# Nanobody mutations against a Lachnospiraceae macro domain protein

An arginine on one of the target's helices stood out in the starting model, with binder tyrosines from different loops resting against it. The target was a macro domain-containing protein from unclassified Lachnospiraceae, and the binder was a 124-residue nanobody. All structures and binding effects here were computed, not measured.

Target sequence: MVFTEVQEDLFQLPEDYYLAQCISSDFAFTSNTSQAFDKKYGTRSELKRRSMAGMSTAGTYPTVIQTDREPGDGQVFNLVTKEHYYGTTSYETLQQCLALMKERVINQRIEKLAMPQIGCDQDQLEWLKVSTLILKTFADVKNLEIMVCLP

Starting binder: QVQLQESGGGLVQAGGSLRLSCAASGRIGSDGFMGWFRQAPGKEREFVATVRLYNGRIVYADFVKGRFTLSRDNAKNMVYLQMNSLKPEDTAVYYCGAQDEYGSLRRVRNIDYWGQGTQVTVSS

Here is the predicted structure of the unmutated complex.
């Protein structure tokens, strides 16, 4: 596994990148990051449609939900780390979400994953600790590149 | 665990039609998808047409060009491929495939379950 931190625009990365973000299970999308995902990919609207169709359950966490970058591609991982937008998350809950994402990465043979500094905007987790969790979780995943897009 | 069984393959003259059927036993999650893939001799298996189960979104490979139509019976966990205007180039083993996770509708490498395949042969 290769891990890099770069000054790149997450939303301009090549189409073979899978993207990851953190959200709350109320699907409020109140952070700058989650609003940008929704504006670019319609992420909130899609999750609400699935909830109305009985697929996703509001209030369920920790979990991971895949949505699209382009229709049908499944290239966005939404790590559900808390119930309410105004609540808090923990390193333990984030670790559980990362482990669930890892299973999907292995099962789907994903090779390129990118994310912002997850957990560090609204949730105010320390990036050194979060990046350590990411490194440990994905350390044994072969043929994976992880790119963190810095502000 | 899901098992897939294809039927409907055979020999047909160019310009002819065939309808393939795939039955799924067991439950595929509504997040998942089902569809059709094919493998010609000496070539890698390729995507033909798939449908996302929860919303019915269908995608087709570019070579289909409107000649094939995917349909399904939600109640019976069945998918069908109506193949019209068949060409010798369509000769292949056709496989039913399914994924239980929300993954790409076009990626062969993400398929969790495969059928045994059904031979389609198009003579000139």
């Amino acid at each position: 596994m290769v891990f890099t931190e770069v000054q790149e625009d997450l939303f301009q990365l090549p189409e073979d990148y899978y993207l990851a973000q953190c959200i709350s299970s109320d699907f409020a999308f109140t952070s700058n990051t989650s609003q940008a995902f929704d504006k670019k990919y319609g992420t909130r609207s899609e999750l609400k449609r699935r909830s109305m169709a009985g697929m996703s359950t509001a209030g369920t966490y920790p979990t991971v939900i895949q949505t699209d970058r382009e229709p049908g591609d499944g290239q966005v991982f939404n790590l559900v780390t808390k119930e309410h937008y105004y609540g808090t998350t923990s390193y333990e809950t984030l670790q559980q979400c990362l482990a669930l994402m890892k299973e999907r990465v292995i099962n789907q043979r994903i090779e390129k994953l990118a994310m912002p500094q997850i957990g560090c905007d609204q949730d105010q987790l320390e990036w050194l600790k979060v990046s350590t969790l990411i490194l440990k979780t994905f350390a044994d995943v072969k043929n994976l590149e992880i790119m963190v897009c810095l502000p | 665990q899901v098992q897939l069984q294809e039927s409907g393959g055979g020999l047909v003259q160019a310009g002819g039609s065939l309808r393939l059927s795939c039955a799924a036993s067991g439950r595929i999650g509504s997040d998942g998808f089902m569809g059709w893939f094919r493998q010609a001799p000496g070539k890698e298996r390729e995507f033909v047409a798939t449908v996302r189960l929860y919303n019915g979104r269908i995608v087709y490979a570019d070579f289909v060009k409107g000649r094939f139509t995917l349909s399904r019976d939600n109640a019976k966990n069945m998918v069908y491929l109506q193949m019209n205007s068949l060409k010798p180039e369509d000769t292949a083993v056709y496989y039913c495939g399914a994924q239980d996770e929300y993954g790409s509708l076009r990626r062969v490498r993400n398929i969790d379950y495969w059928g045994q395949g059904t031979q389609v042969t198009v003579s000139s």

Numbering ran sequentially along each chain, without an antibody scheme. The arginine was target Arg50, and the binder tyrosines were Tyr54 in CDR2 and Tyr102 in CDR3. CDR3 also reached the target's Pro71–Gly74 loop and a helix end around Asn107–Arg109. Each design was built from and compared with the best so far, the incumbent.

## Ser30→Asn/Ser104→Leu

Spanning CDR1 and CDR3, Ser30→Asn/Ser104→Leu in the binder greatly weakened predicted binding. Ser30 had grazed target Met55, and Ser104 had rested against target Asp73. The variant could not be placed reliably. Leucine may have been a poor neighbour for a carboxylate, but neither mutation was tested alone.

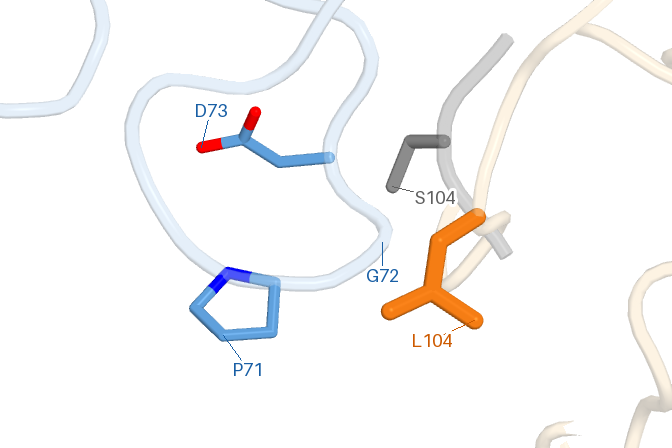
Ser104→Leu laid onto the earlier pose near target Pro71, Gly72 and Asp73, with the old side chain gray, the new one orange and target residues blue. Here and below, any dashes link polar atoms that lie close in one sampled model; only those that persist from model to model count as bonds in the text.

## Tyr54→Arg/Tyr102→Phe

The Tyr54→Arg/Tyr102→Phe variant's modelled grip was far looser than the incumbent's. Besides flanking target Arg50, Tyr54 had hydrogen-bonded to target Glu46, and Tyr102 to target Arg50 and Asp68. No dependable pose emerged. Phenylalanine lacks tyrosine's hydroxyl, and the new arginine would have brought positive charge near Arg50, so either could have been responsible.

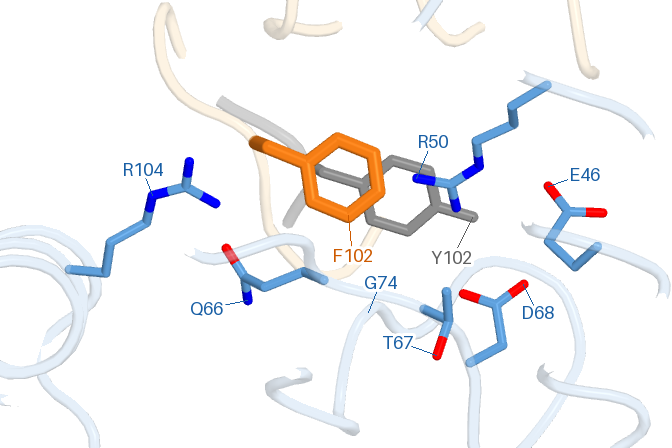
Tyr102→Phe with target residues including Arg50, Gln66 and Asp68.

## Tyr54→Asp

Bottom line on Tyr54→Asp: much poorer predicted binding. This CDR2 mutation alone left the binder's placement uncertain. Aspartate might seem a match for target Arg50, but it removed the ring that had covered Arg50 and Met55 and put an acid near target Glu46. Lost packing and charge repulsion were both plausible costs.

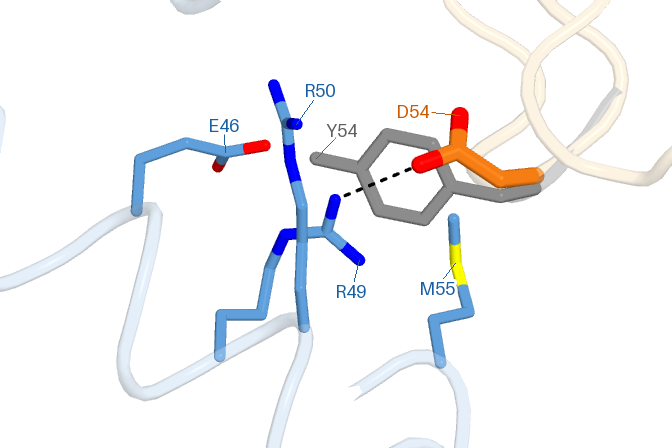
Tyr54→Asp with target Glu46, Arg49, Arg50 and Met55.

## Ser104→His

The CDR3 mutation Ser104→His strengthened computed binding. Histidine kept serine's contact with target Asp73 and added packing and a hydrogen bond with target Gln75, suggesting that a larger polar side chain suited this loop.

Elsewhere, binder Arg109 and Asn110 gained hydrogen bonds to the backbone of target Arg109 and Gln108, respectively. Binder Arg107 lost its bonds to that stretch, and Tyr102 lost its backbone bond to target Gln66. This design became the incumbent.

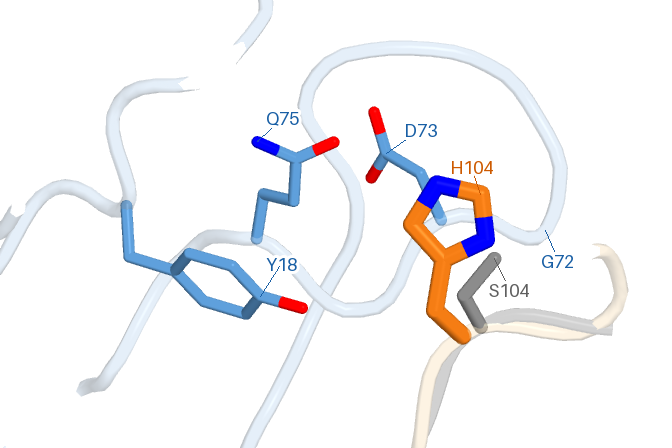
Ser104→His with target Tyr18, Gly72, Asp73 and Gln75.

## Tyr54→Leu/Arg107→Thr

With Tyr54→Leu/Arg107→Thr, the predicted grip was much looser than before, and no trustworthy complex was obtained. Leucine could not have reproduced tyrosine's hydrogen bond to target Glu46. Binder Arg107 had only brushed target Asp16, Tyr18 and Gln75 in the incumbent, which made position 54 the likelier cause without clearing the threonine.

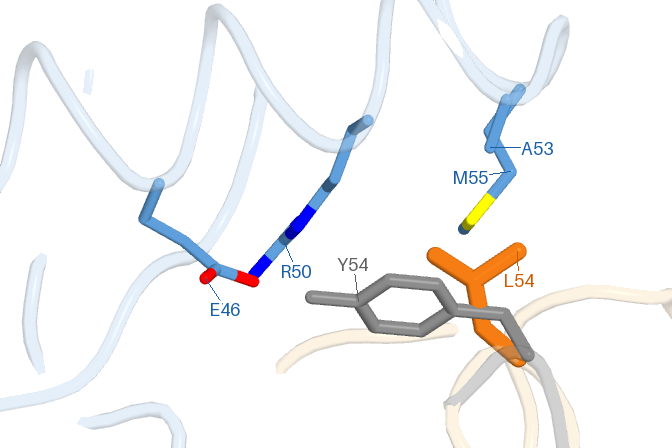
Tyr54→Leu laid onto the earlier pose, with target Glu46, Arg50, Ala53 and Met55.

## Leu105→Phe/Ile111→Met

The verdict on Leu105→Phe/Ile111→Met was far poorer computed binding. Leu105 had lain against target Gly72, backbone hydrogen-bonded to backbone, while Ile111 had skimmed target Arg109. A bulky ring might have disturbed the close approach to Gly72, but with paired mutations and no reliable pose, that remained a guess.

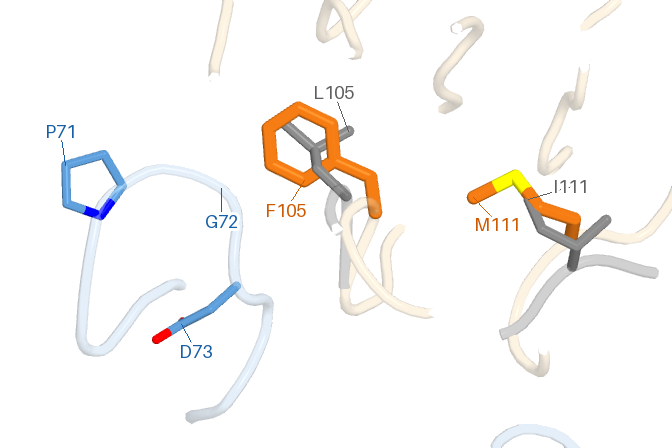
Leu105→Phe/Ile111→Met with target Pro71, Gly72 and Asp73.

## Asn110→Gly/Asp112→Asn

Near the end of CDR3, Asn110→Gly/Asp112→Asn greatly strengthened predicted binding. Glycine gave up Asn110's packing and hydrogen bond with target Gln108. However, where Asp112 had scarcely reached target Asn107, Asn112 hydrogen-bonded to target Asn107 and Arg109. Binder Arg107 regained its bonds to the backbone of target Gln108 and Arg109, and Tyr102 its backbone bond to target Gln66.

Glycine's flexibility may have let the loop settle, while the new amide could donate hydrogen bonds as well as accept them. The gain belonged to the pair, which joined His104 in the new incumbent.

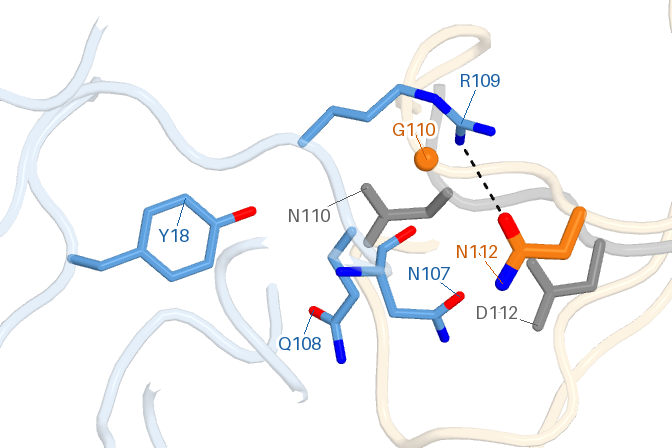
Asn110→Gly/Asp112→Asn with target Tyr18, Asn107, Gln108 and Arg109.

## Glu101→His

The Glu101→His variant's expected grip was looser than the incumbent's. In CDR3, Glu101 had leaned on target Arg104 and Asn107 and hydrogen-bonded to Asn107 and Gln108. Histidine retained only the Arg104 contact. Binder Arg107 also lost its bond to target Gln108, and Asn112 its bond to target Arg109. A carboxylate apparently fitted this cluster of amides and positive charge better than an imidazole.

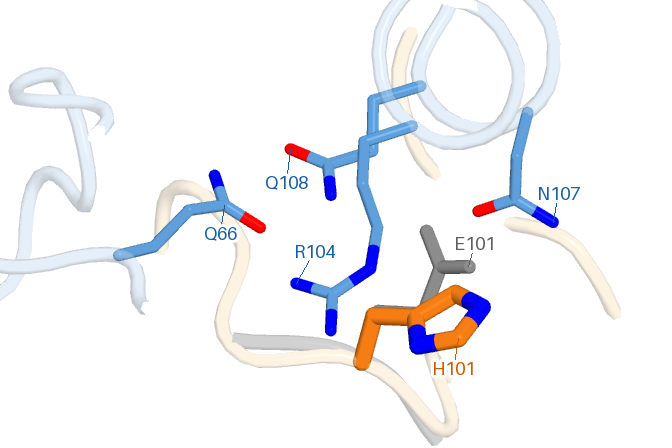
Glu101→His with target Gln66, Arg104, Asn107 and Gln108.

## His104→Ser/Asn112→Asp

Bottom line on the double reversion His104→Ser/Asn112→Asp: poorer modelled binding. Serine touched target Asp73 but no longer Gln75. Aspartate held the bond to target Asn107 but not to Arg109, which also lost its bonds from the backbone of binder Arg109 and Ile111. Gly110 alone therefore fell short of the incumbent, although the reversions' separate costs were unresolved.

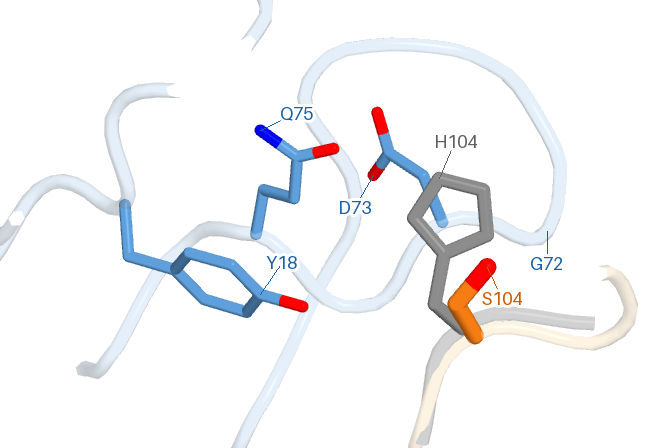
His104→Ser with target Tyr18, Gly72, Asp73 and Gln75.

## Asp100→Asn/Gly110→Tyr

Within CDR3, Asp100→Asn/Gly110→Tyr sharply weakened predicted binding. Position 100 made no lasting target contact in either form. Tyr110 hydrogen-bonded to target Tyr18 and packed against Tyr18 and Gln108, yet binder Arg107 lost its bonds to the target backbone and Asn112 its bond to target Arg109. The ring may have won its contacts at its neighbours' expense, though Asn100 could also have altered the loop's shape.

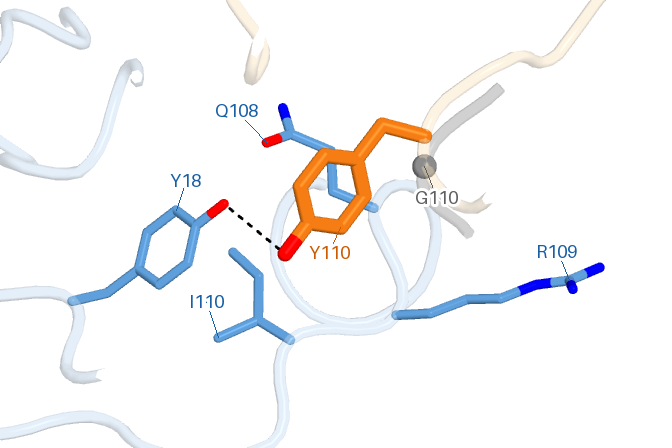
Gly110→Tyr with target Tyr18, Gln108, Arg109 and Ile110.

## Tyr54→Asp/Asn112→Asp

The computed grip of Tyr54→Asp/Asn112→Asp was far looser than before. Asp54 still met target Met55 but lost tyrosine's hydrogen bonds to Glu46 and Arg50 and its packing on Arg50. Asp112 had no persistent partner. Binder Arg52 also lost its bond to target Gly72, and Glu101 its hold on target Asn107. The result agreed with the earlier Tyr54→Asp design, with a possible added cost from position 112.

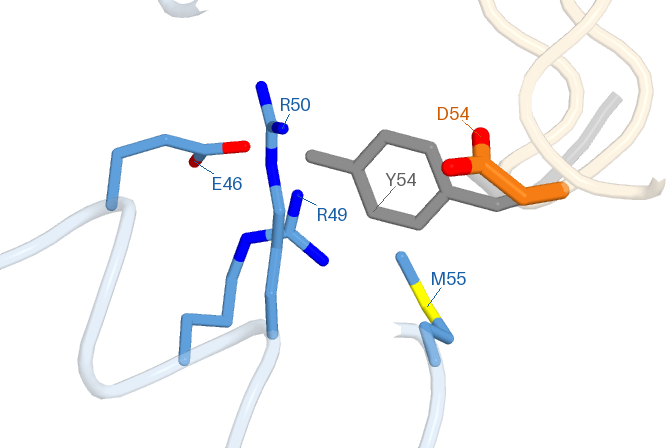
Tyr54→Asp beside target Glu46, Arg49, Arg50 and Met55.

## Ser30→Tyr/Arg106→Tyr

For Ser30→Tyr/Arg106→Tyr, the prediction was much poorer binding. Tyr30 rested on target Met55, as serine had in the incumbent. Arg106 had hydrogen-bonded to the backbone of target Pro71, whereas Tyr106 only grazed Pro71 and Asp73. Losing that bond, along with a positive charge near an acidic loop, could have mattered, but an effect of Tyr30 was not excluded.

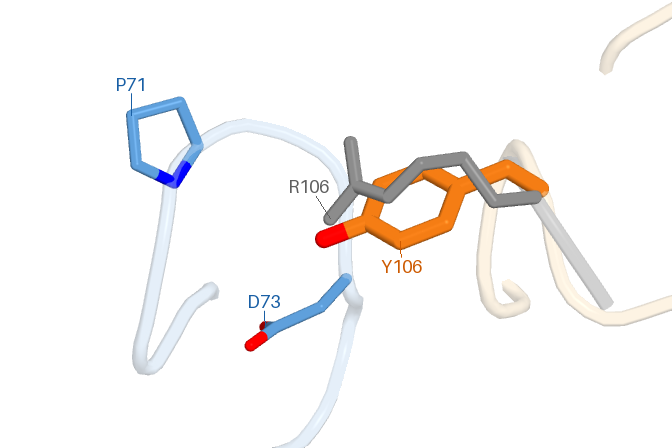
Arg106→Tyr with target Pro71 and Asp73.

## Glu101→Thr/Leu105→Tyr

The CDR3 pair Glu101→Thr/Leu105→Tyr severely weakened modelled binding and left no credible pose. Threonine lacked the reach and charge that glutamate had offered target Arg104, Asn107 and Gln108. Tyrosine again put an aromatic ring where leucine had met target Gly72. Either mutation could have accounted for the loss.

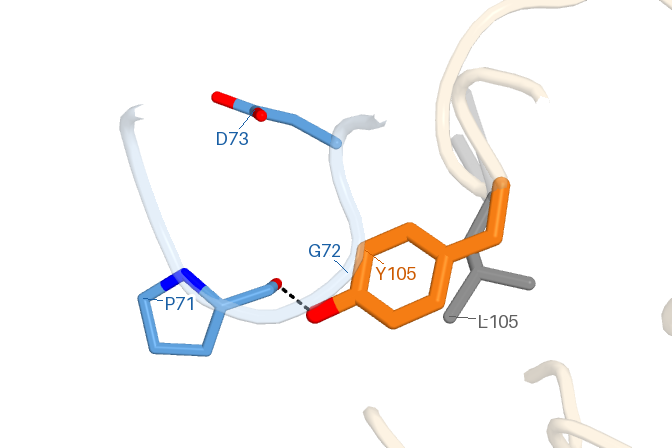
Leu105→Tyr with target Pro71, Gly72 and Asp73.

## Gly110→Ser/Asn112→Gln

The Gly110→Ser/Asn112→Gln variant was predicted to grip more loosely than the incumbent. Serine, like glycine, made only glancing contact with target Gln108. Glutamine lost asparagine's bonds to target Asn107 and Arg109, and binder Arg107 again let go of the target backbone. Even these conservative changes seemed to upset the local geometry, through a longer amide, a less flexible backbone or both.

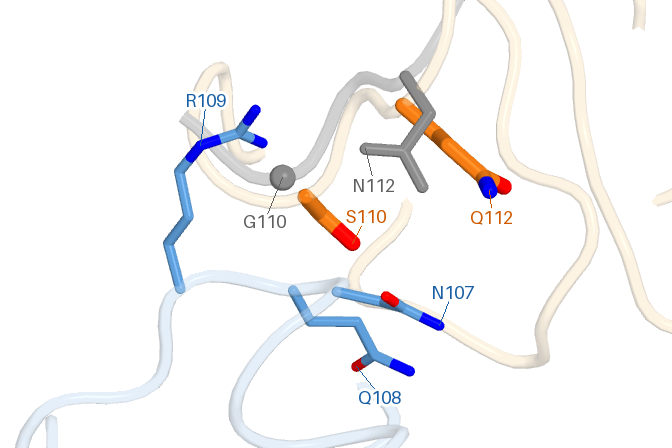
Gly110→Ser/Asn112→Gln with target Asn107, Gln108 and Arg109.

## Ser30→Leu

Bottom line on Ser30→Leu: predicted binding essentially unaffected. Serine had packed against target Met55, while leucine only brushed it, suggesting that this CDR1 contact contributed little. The incumbent stayed.

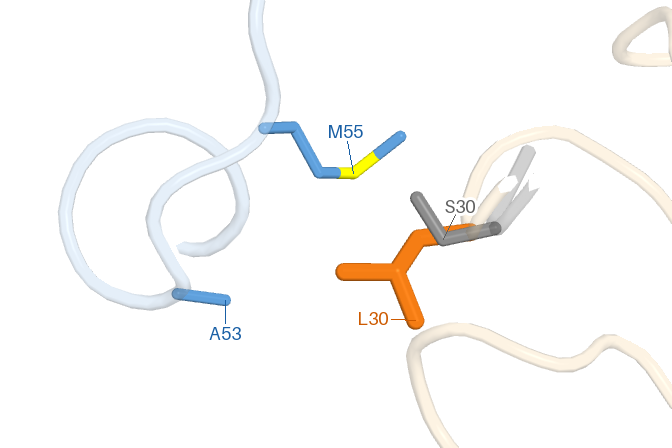
Ser30→Leu with target Ala53 and Met55.

## Ser104→His/Asn110→Gly/Asp112→Asn in review

The best design overall carried Ser104→His/Asn110→Gly/Asp112→Asn. It was predicted to bind far better than the starting nanobody, with a confidently modelled interface.

Final binder: QVQLQESGGGLVQAGGSLRLSCAASGRIGSDGFMGWFRQAPGKEREFVATVRLYNGRIVYADFVKGRFTLSRDNAKNMVYLQMNSLKPEDTAVYYCGAQDEYGHLRRVRGINYWGQGTQVTVSS

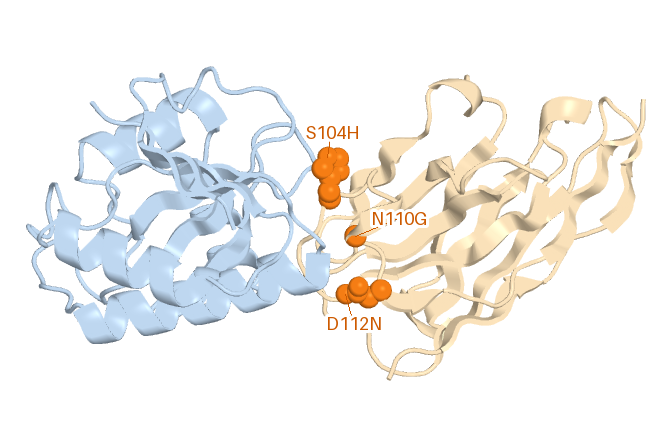
The whole final complex, with the target pale blue, the binder pale orange and the side chains that differ from the start as orange spheres.

The predictions favored tyrosines at binder positions 54 and 102, combining ring packing on target Arg50 with hydrogen bonds around it. The evidence was firmer for Tyr54, since Tyr102 was never changed alone. At the target's helix end, they favored glutamate at 101 and a flexible glycine at 110 paired with a short amide at 112. That arrangement accompanied Arg107's bonds to the target backbone and binder Arg109's salt bridge to target Glu111. Along the target's Pro71–Gln75 loop, they favored a polar histidine at 104, with Leu105 and Arg106 retained as partners for the target backbone.

The models argued against aspartate at 54 and histidine at 101. Less directly, through paired mutations, they also disfavored arginine or leucine at 54, aromatic rings at 105, 106 and 110, and aspartate or glutamine at 112. Position 30 tolerated leucine without benefit. Overall, predicted binding was best when side chains fitted this polar surface and preserved CDR3's wider hydrogen-bond network.